The surface covered on the bacterial ribonuclease VapC is mostly helical: a hydrophobic patch with acidic residues along one side and a loop arginine at its edge. The binder is a nanobody, numbered sequentially rather than by an antibody scheme. All structures here are computed, so every effect on binding is a prediction.

Target: MRAVLDVNVLVSALLSRGGTPAQIVSSWLTGEFELVVSEALIAELERALEYPKVRTRIPAEDAAAYVELLREGAVAAADPPMPPRRSPDPGDDYLLALAEAQKAVLVTGDQHLLELVARFPIRTPRAFLEGLQGPSAE

Starting binder: EVQLVESGGGLVQTGDSLRLSCAASGSLDQYDVVAWFRQAPGKQRELVARVTSNGKTHYADFAKVRFTISRDTAKQTVYLQMSSLRPEDTAVYYCAVFDELRFYWGQGTQVTVSS

Here is the predicted structure of the unmutated complex.
């Protein structure tokens, strides 16, 4: 099973110990699914980790190490050029295009993306974690 | 709070081998990931290798052939065996645990490879 995690899921994993995003990243680290990343996704994550309110909670060396874990351990895939307009938020179209190209589930809590679930394999973090049938940790 | 102690660094020549050790104040088996990172002067910390709680390993591309991460369950120690060392391997090597998505770092051990 392949998945793309949106950037907010990846950031939330670091900000909230034991939450659903953190359990998803831990499941990836133990090999329960293949995580797909791209240069656009990593670049957006790096920008998000530099926001002042995130930086005050996550030391710079931890943020860098987290990005390195993702770069080296996830499946690196090319961003499709010119992603089609599909989301009400055009900043999300690259995520849909990446997930579609890689035949991956897009995992997000973003309501704009979740409105597209009838057309694309999109799941909330909780629904995705429950579907893995891996260790359940609250 | 976990405390990590690295050892085994030193000054060596190109082509030499070293084994680095990482010991924790408690059992290393309870952590999601135990990893080696390295940091050369003026650069970011970069992943060298990691091992998960269920024994899966992963290596950075530069390390795949020359380095081996291993665990000794009797000693509760994770090792980094480095072979065919090169001057570009010169760095401070850090042991880290990544547990419940928090990093806990050792103080590092210096590895210096002369030509």
């Amino acid at each position: 099973m392949r998945a793309v995690l949106d950037v907010n899921v990846l950031v939330s994993a670091l900000l909230s110990r034991g939450g659903t995003p953190a359990q998803i990243v831990s499941s990836w680290l133990t090999g329960e699914f293949e995580l797909v990343v791209s240069e656009a996704l990593i670049a957006e994550l790096e920008r998000a980790l530099e926001y002042p309110k995130v930086r005050t909670r996550i030391p710079a060396e931890d943020a860098a190490a987290y990005v390195e874990l993702l770069r080296e351990g996830a499946v690196a895939a090319a961003d499709p050029p010119m992603p089609p307009r599909r989301s009400p938020d055009p900043g999300d179209d690259y995520l849909l295009a990446l997930a579609e190209a890689q035949k991956a589930v897009l995992v997000t809590g973003d309501q704009h993306l979740l409105e597209l679930v009838a057309r694309f394999p999109i799941r909330t973090p909780r629904a995705f974690l429950e579907g893995l049938q891996g260790p359940s940790a609250e | 709070e976990v405390q990590l102690v690295e050892s085994g660094g030193g000054l060596v020549q190109t082509g030499d081998s070293l084994r680095l050790s990482c010991a924790a104040s408690g059992s290393l088996d309870q952590y999601d990931v135990v990893a080696w990172f390295r940091q050369a002067p003026g650069k970011q910390r970069e992943l060298v290798a990691r091992v998960t709680s269920n024994g899966k390993t992963h290596y950075a591309d530069f390390a795949k052939v020359r380095f081996t991460i291993s665990r000794d369950t009797a000693k509760q120690t994770v090792y980094l065996q480095m072979s065919s060392l090169r001057p570009e391997d010169t760095a401070v090597y850090y042991c880290a645990v990544f547990d419940e998505l928090r990093f806990y770092w050792g103080q590092g051990t210096q590895v210096t490879v002369s030509s």

The first variant is V33M+L101M+Y104W. In the starting binder, V33 of CDR1 rests on target L29; in CDR3, L101 meets target A13, A22 and V25, and Y104 grazes target R17. Modeling suggests that the binder gains affinity, making this the running best. M101 keeps leucine's partners and adds target L14, R17 and Y66, M33 shifts to target L69, and W104 has no lasting contact. Flexible methionine may fit the surface around position 101 better, though no change is isolated.

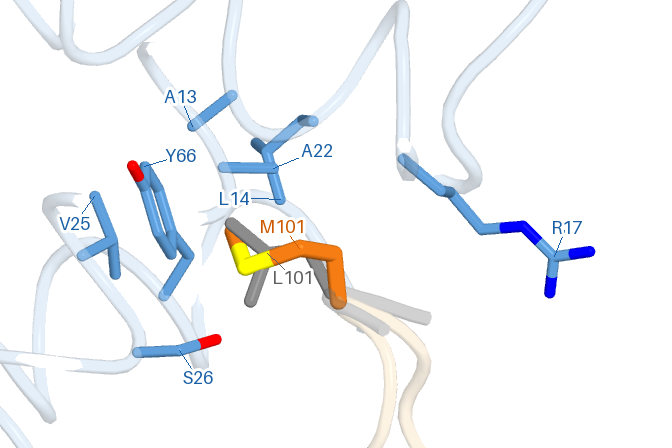
L101M near target A13, R17, A22 and V25, with the old side chain gray, the new one orange and target residues blue. Dashes in these pictures mark polar contacts in a single prediction; the description keeps to bonds found in a majority of the models.

R50E+F103L alters R50 in CDR2, which lies against target L69, and F103 in CDR3, which covers target D62, A65 and Y66. The pair is expected to lower affinity sharply and is dropped. No reliable pose emerges, so contacts cannot explain the loss.

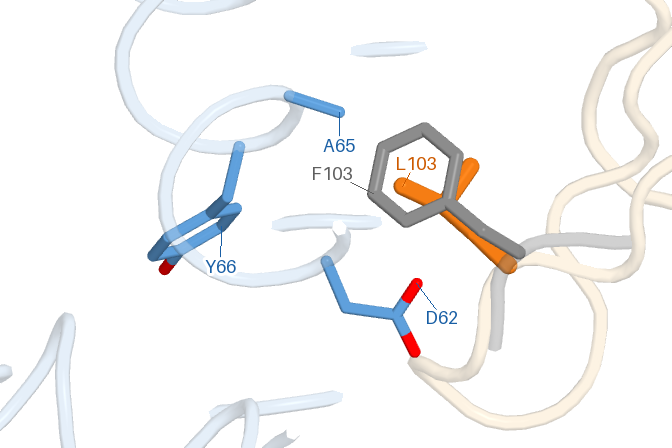
F103L beside target D62, A65 and Y66.

D32L+M33A changes CDR1, where D32 only brushes target S26 and L29 and M33 touches target L69. For this binder, the pair is predicted to help binding and is carried forward. L32 settles against target S26 and L29, while A33 makes no steady contact. A nonpolar side chain probably suits the target's leucine better than a charged one does.

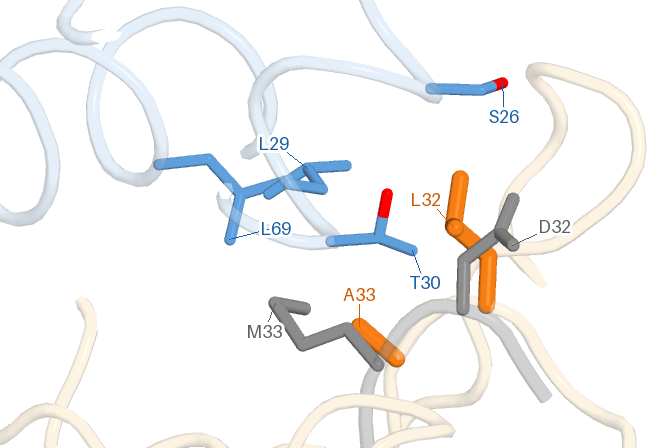
D32L+M33A with target S26, L29, T30 and L69.

In Y59D+F98L+F103R, the outgoing Y59 grazes target E72, F98 of CDR3 contacts target L29, Y66 and L69, and F103 spans target D62, A65, Y66 and L69. Introducing these changes will, by prediction, greatly lower binding, so the running best stands. There is no dependable pose to inspect, but removing two aromatic rings from the hydrophobic patch is a plausible cause.

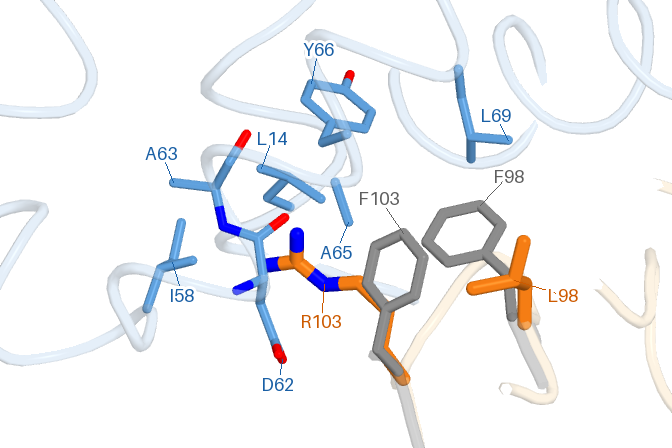
F98L+F103R laid onto the earlier design's pose, near target D62, A65, Y66 and L69.

L32M+T52R replaces two binder residues that lean on target L29, with L32 also reaching target S26. The modeled binder loses much affinity, and neither change stays. M32 retains only target L29, R52 scarcely reaches target G73, and binder N54 loses its hydrogen bond to the target T30 backbone. Arginine may be too large for the space threonine occupies.

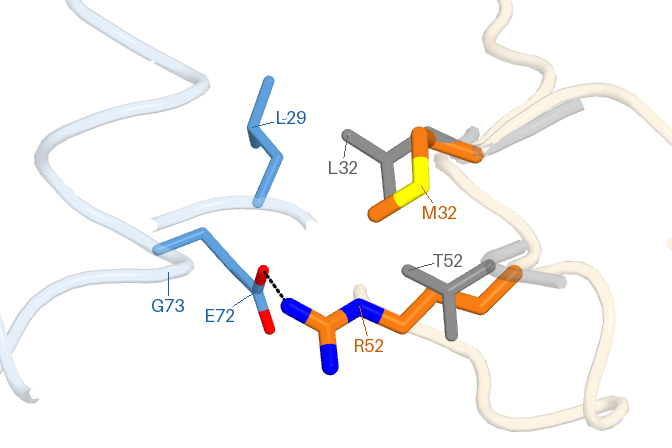
L32M+T52R near target L29, E72 and G73, with the old binder laid onto the new pose.

S53V+E100G+F103W involves S53, which skims target T30; E100, which forms a salt bridge with target R17; and F103, on the helix bearing target Y66. This set is expected to lower affinity and is left behind. W103 gains a backbone hydrogen bond to target D62 but leaves Y66, and M101 loses target A13, A22 and V25. Glycine cannot form the salt bridge, and either it or the larger ring may unsettle CDR3.

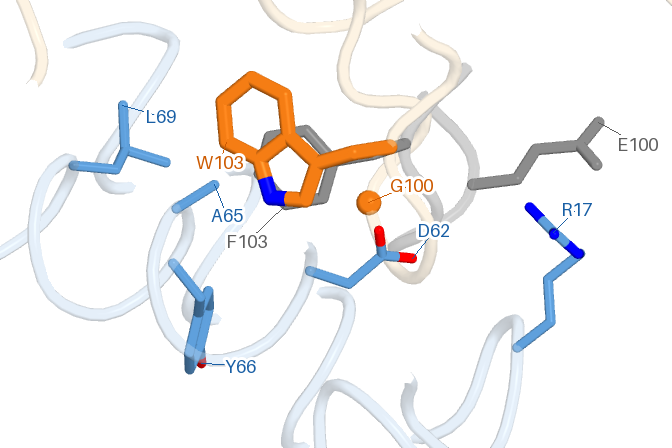
E100G+F103W with target R17, D62, A65, Y66 and L69.

L32F+Y59W+F103M replaces the leucine on target S26 and L29, the tyrosine near target E72, and the ring spanning target D62 to L69. In the model, the combination strongly hinders binding and is not kept. F32 retains leucine's partners, W59 has no stable contact, M103 misses target L69, and binder F98 loses target L29 and Y66. Disturbed central packing is the likely cost.

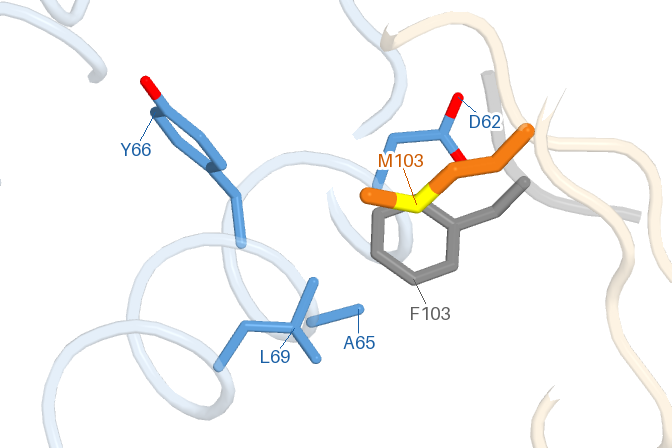
F103M beside target D62, A65, Y66 and L69.

S53A+E100K+F103L returns to the serine near target T30, the salt bridge to target R17 and the ring over target Y66. Introducing it is predicted to lower binding steeply, leaving the running best unchanged. A53 has no steady partner, K100 hardly meets target R17, and L103 keeps only target D62. Both charge repulsion and reduced helix coverage could contribute.

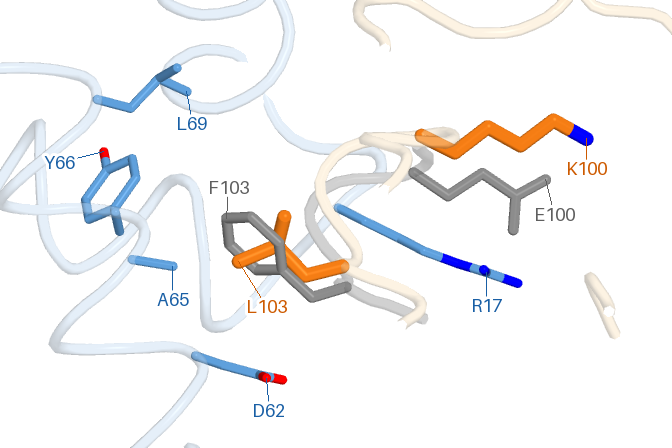
E100K+F103L with target R17, D62, A65 and Y66.

In L28I+N54V+H58N, binder L28 has no regular target contact, while in CDR2, N54 hydrogen-bonds to the target T30 backbone and H58 brushes target G73. Modeling suggests a gain in affinity, and this becomes the running best. I28 remains unengaged, V54 rests on target T30, and N58 meets target E72. Binder L47, R50 and F98 also pick up target E68, L69 and L14, respectively. Broader packing seems to outweigh the lost hydrogen bond, though the credit cannot be divided.

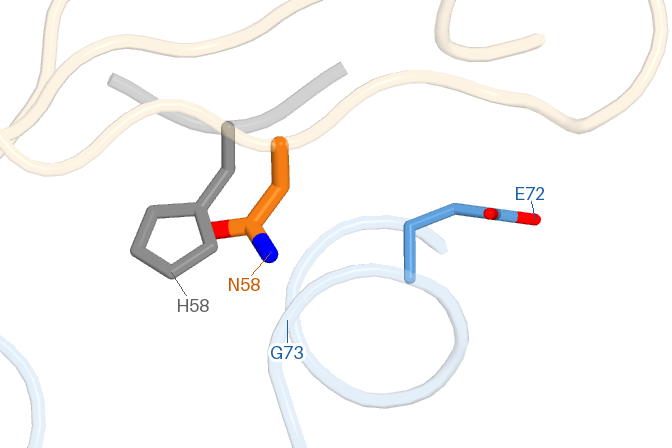
H58N beside target E72 and G73.

L32Q+F98I+F103W acts on L32, against target S26 and L29; F98, among target L14, L29, Y66 and L69; and F103, over target D62, A65 and Y66. It is expected to lower affinity greatly and is discarded. Q32 hydrogen-bonds to target S26 and W103 adds target L69, but I98 merely grazes that leucine. Isoleucine probably lacks the reach to bridge the helices.

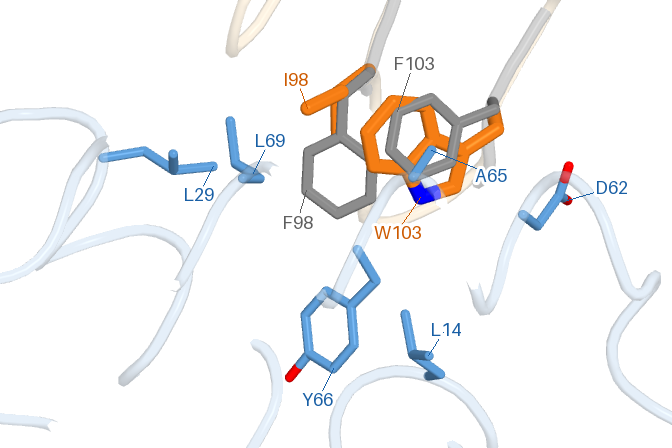
F98I+F103W with target L14, L29, D62, Y66 and L69.

L32F+R50E+M101I replaces L32 on target S26 and L29, R50 on target L69, and M101 among target A13, R17, A22, V25 and S26. For this binder, the set is computed to hinder binding severely and is dropped. F32 adds target T30, but E50 makes only glancing contact, I101 touches just target L14 and R17, and F98 loses target Y66 and L69. Branching near the backbone may fit poorly at position 101, and glutamate may be unwelcome near the target's acidic side.

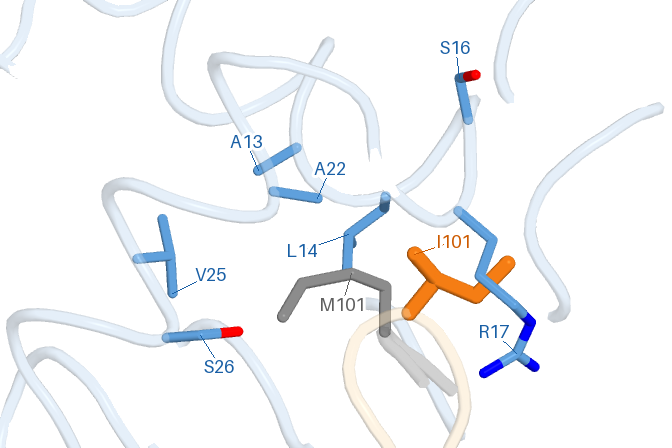
M101I among target A13, L14, R17, A22, V25 and S26.

L32K+F98W alters two residues that share target L29, with F98 also touching target L14, Y66 and L69. Introducing the pair will, in the model, lower binding substantially, so the running best holds. K32 keeps only target S26. W98 trades target Y66 and L69 for A22 and V25, both of which binder M101 loses, suggesting that the larger ring crowds its neighbor.

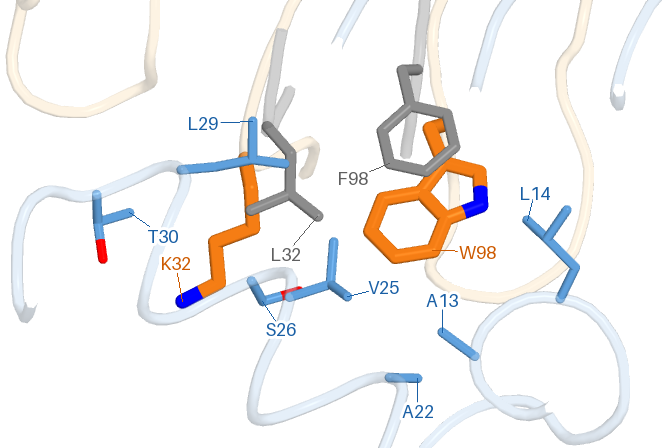
L32K+F98W with target L14, A22, V25, S26 and L29.

R50K+V54P+F103Q changes R50 on target L69, V54 on target T30, and F103 on target D62, A65 and Y66. Modeling suggests a large loss of affinity, and the variant is set aside. The binder docks differently: K50 forms a salt bridge with target E32 and hydrogen bonds with target S26 and S27, P54 meets target G18, and Q103 has no steady partner. These new contacts apparently cannot replace the original packing.

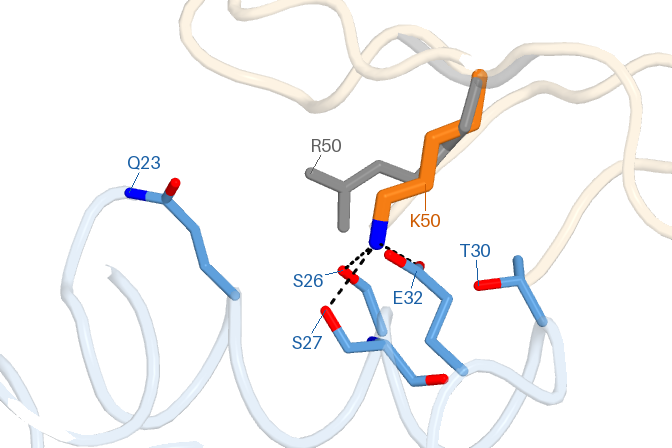
R50K near target S26, S27, T30 and E32, with the old binder laid onto the new pose.

R50I+M101V swaps the arginine on target L69 and the methionine that reaches target A13, R17, A22, V25 and S26. The pair is expected to lower affinity and is not retained. I50 still meets target L69, but V101 touches only target L14 and R17, as isoleucine does. Valine is probably too short, and a new salt bridge from binder D99 to target R17 does not appear to compensate.

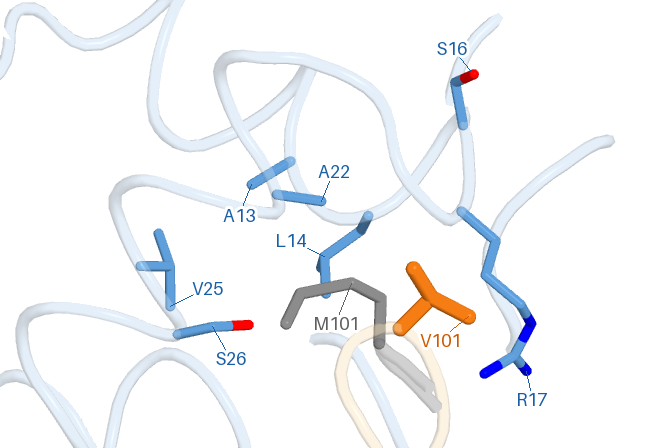
M101V among target A13, L14, R17, A22 and V25.

L32T+V54D+M101L changes the residues lying on target S26 and L29, on target T30, and around target A22 and V25, respectively. The combination is predicted to hinder binding greatly and is dropped. No trustworthy pose is available. Because the starting binder accommodates L101, the two polar substitutions are the likelier culprits, though neither is tested alone.

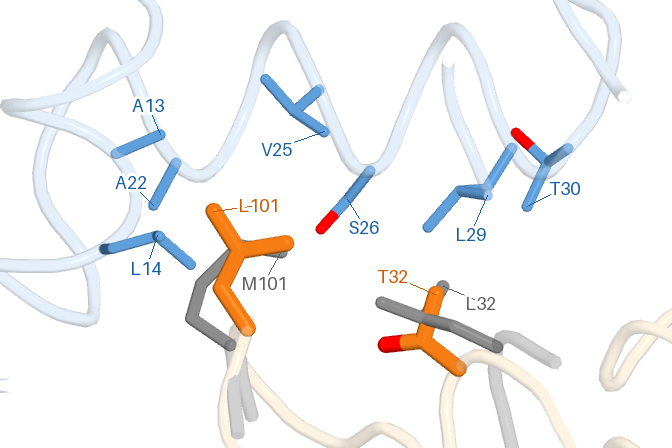
L32T+M101L with target A13, A22, V25, S26 and L29.

The best design overall is L28I+D32L+V33A+N54V+H58N+L101M+Y104W. It has a confidently modeled interface and is predicted to bind far better than the start.

Final binder: EVQLVESGGGLVQTGDSLRLSCAASGSIDQYLAVAWFRQAPGKQRELVARVTSVGKTNYADFAKVRFTISRDTAKQTVYLQMSSLRPEDTAVYYCAVFDEMRFWWGQGTQVTVSS

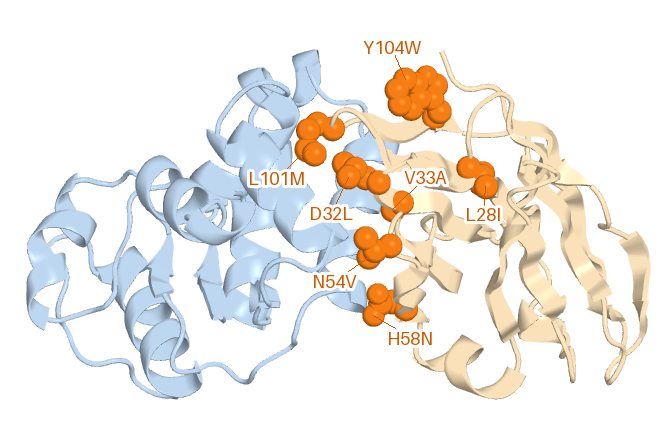
The whole final complex, target pale blue and binder pale orange, with side chains that differ from the start as orange spheres.

Against this target, the predictions favor well-fitted nonpolar packing led by CDR3: phenylalanine at 98 to bridge target L14, L29, Y66 and L69, phenylalanine at 103 to cover target D62, A65 and Y66, and methionine at 101 to reach target A13, A22 and V25. Around these, they favor leucine at 32 and threonine at 52 against target L29, valine at 54 on target T30, arginine at 50 on target L69 and asparagine at 58 on target E72. Framework residues F37, L47 and W105 support the interface along the target's acidic helix.

The predictions argue against replacing either phenylalanine, putting isoleucine or valine at 101, or exchanging binder L32 for something polar or bulkier. Since the changes come in groups, these warnings rest on recurring patterns. In those patterns, an extra hydrogen bond or salt bridge does not make up for lost packing on the hydrophobic patch.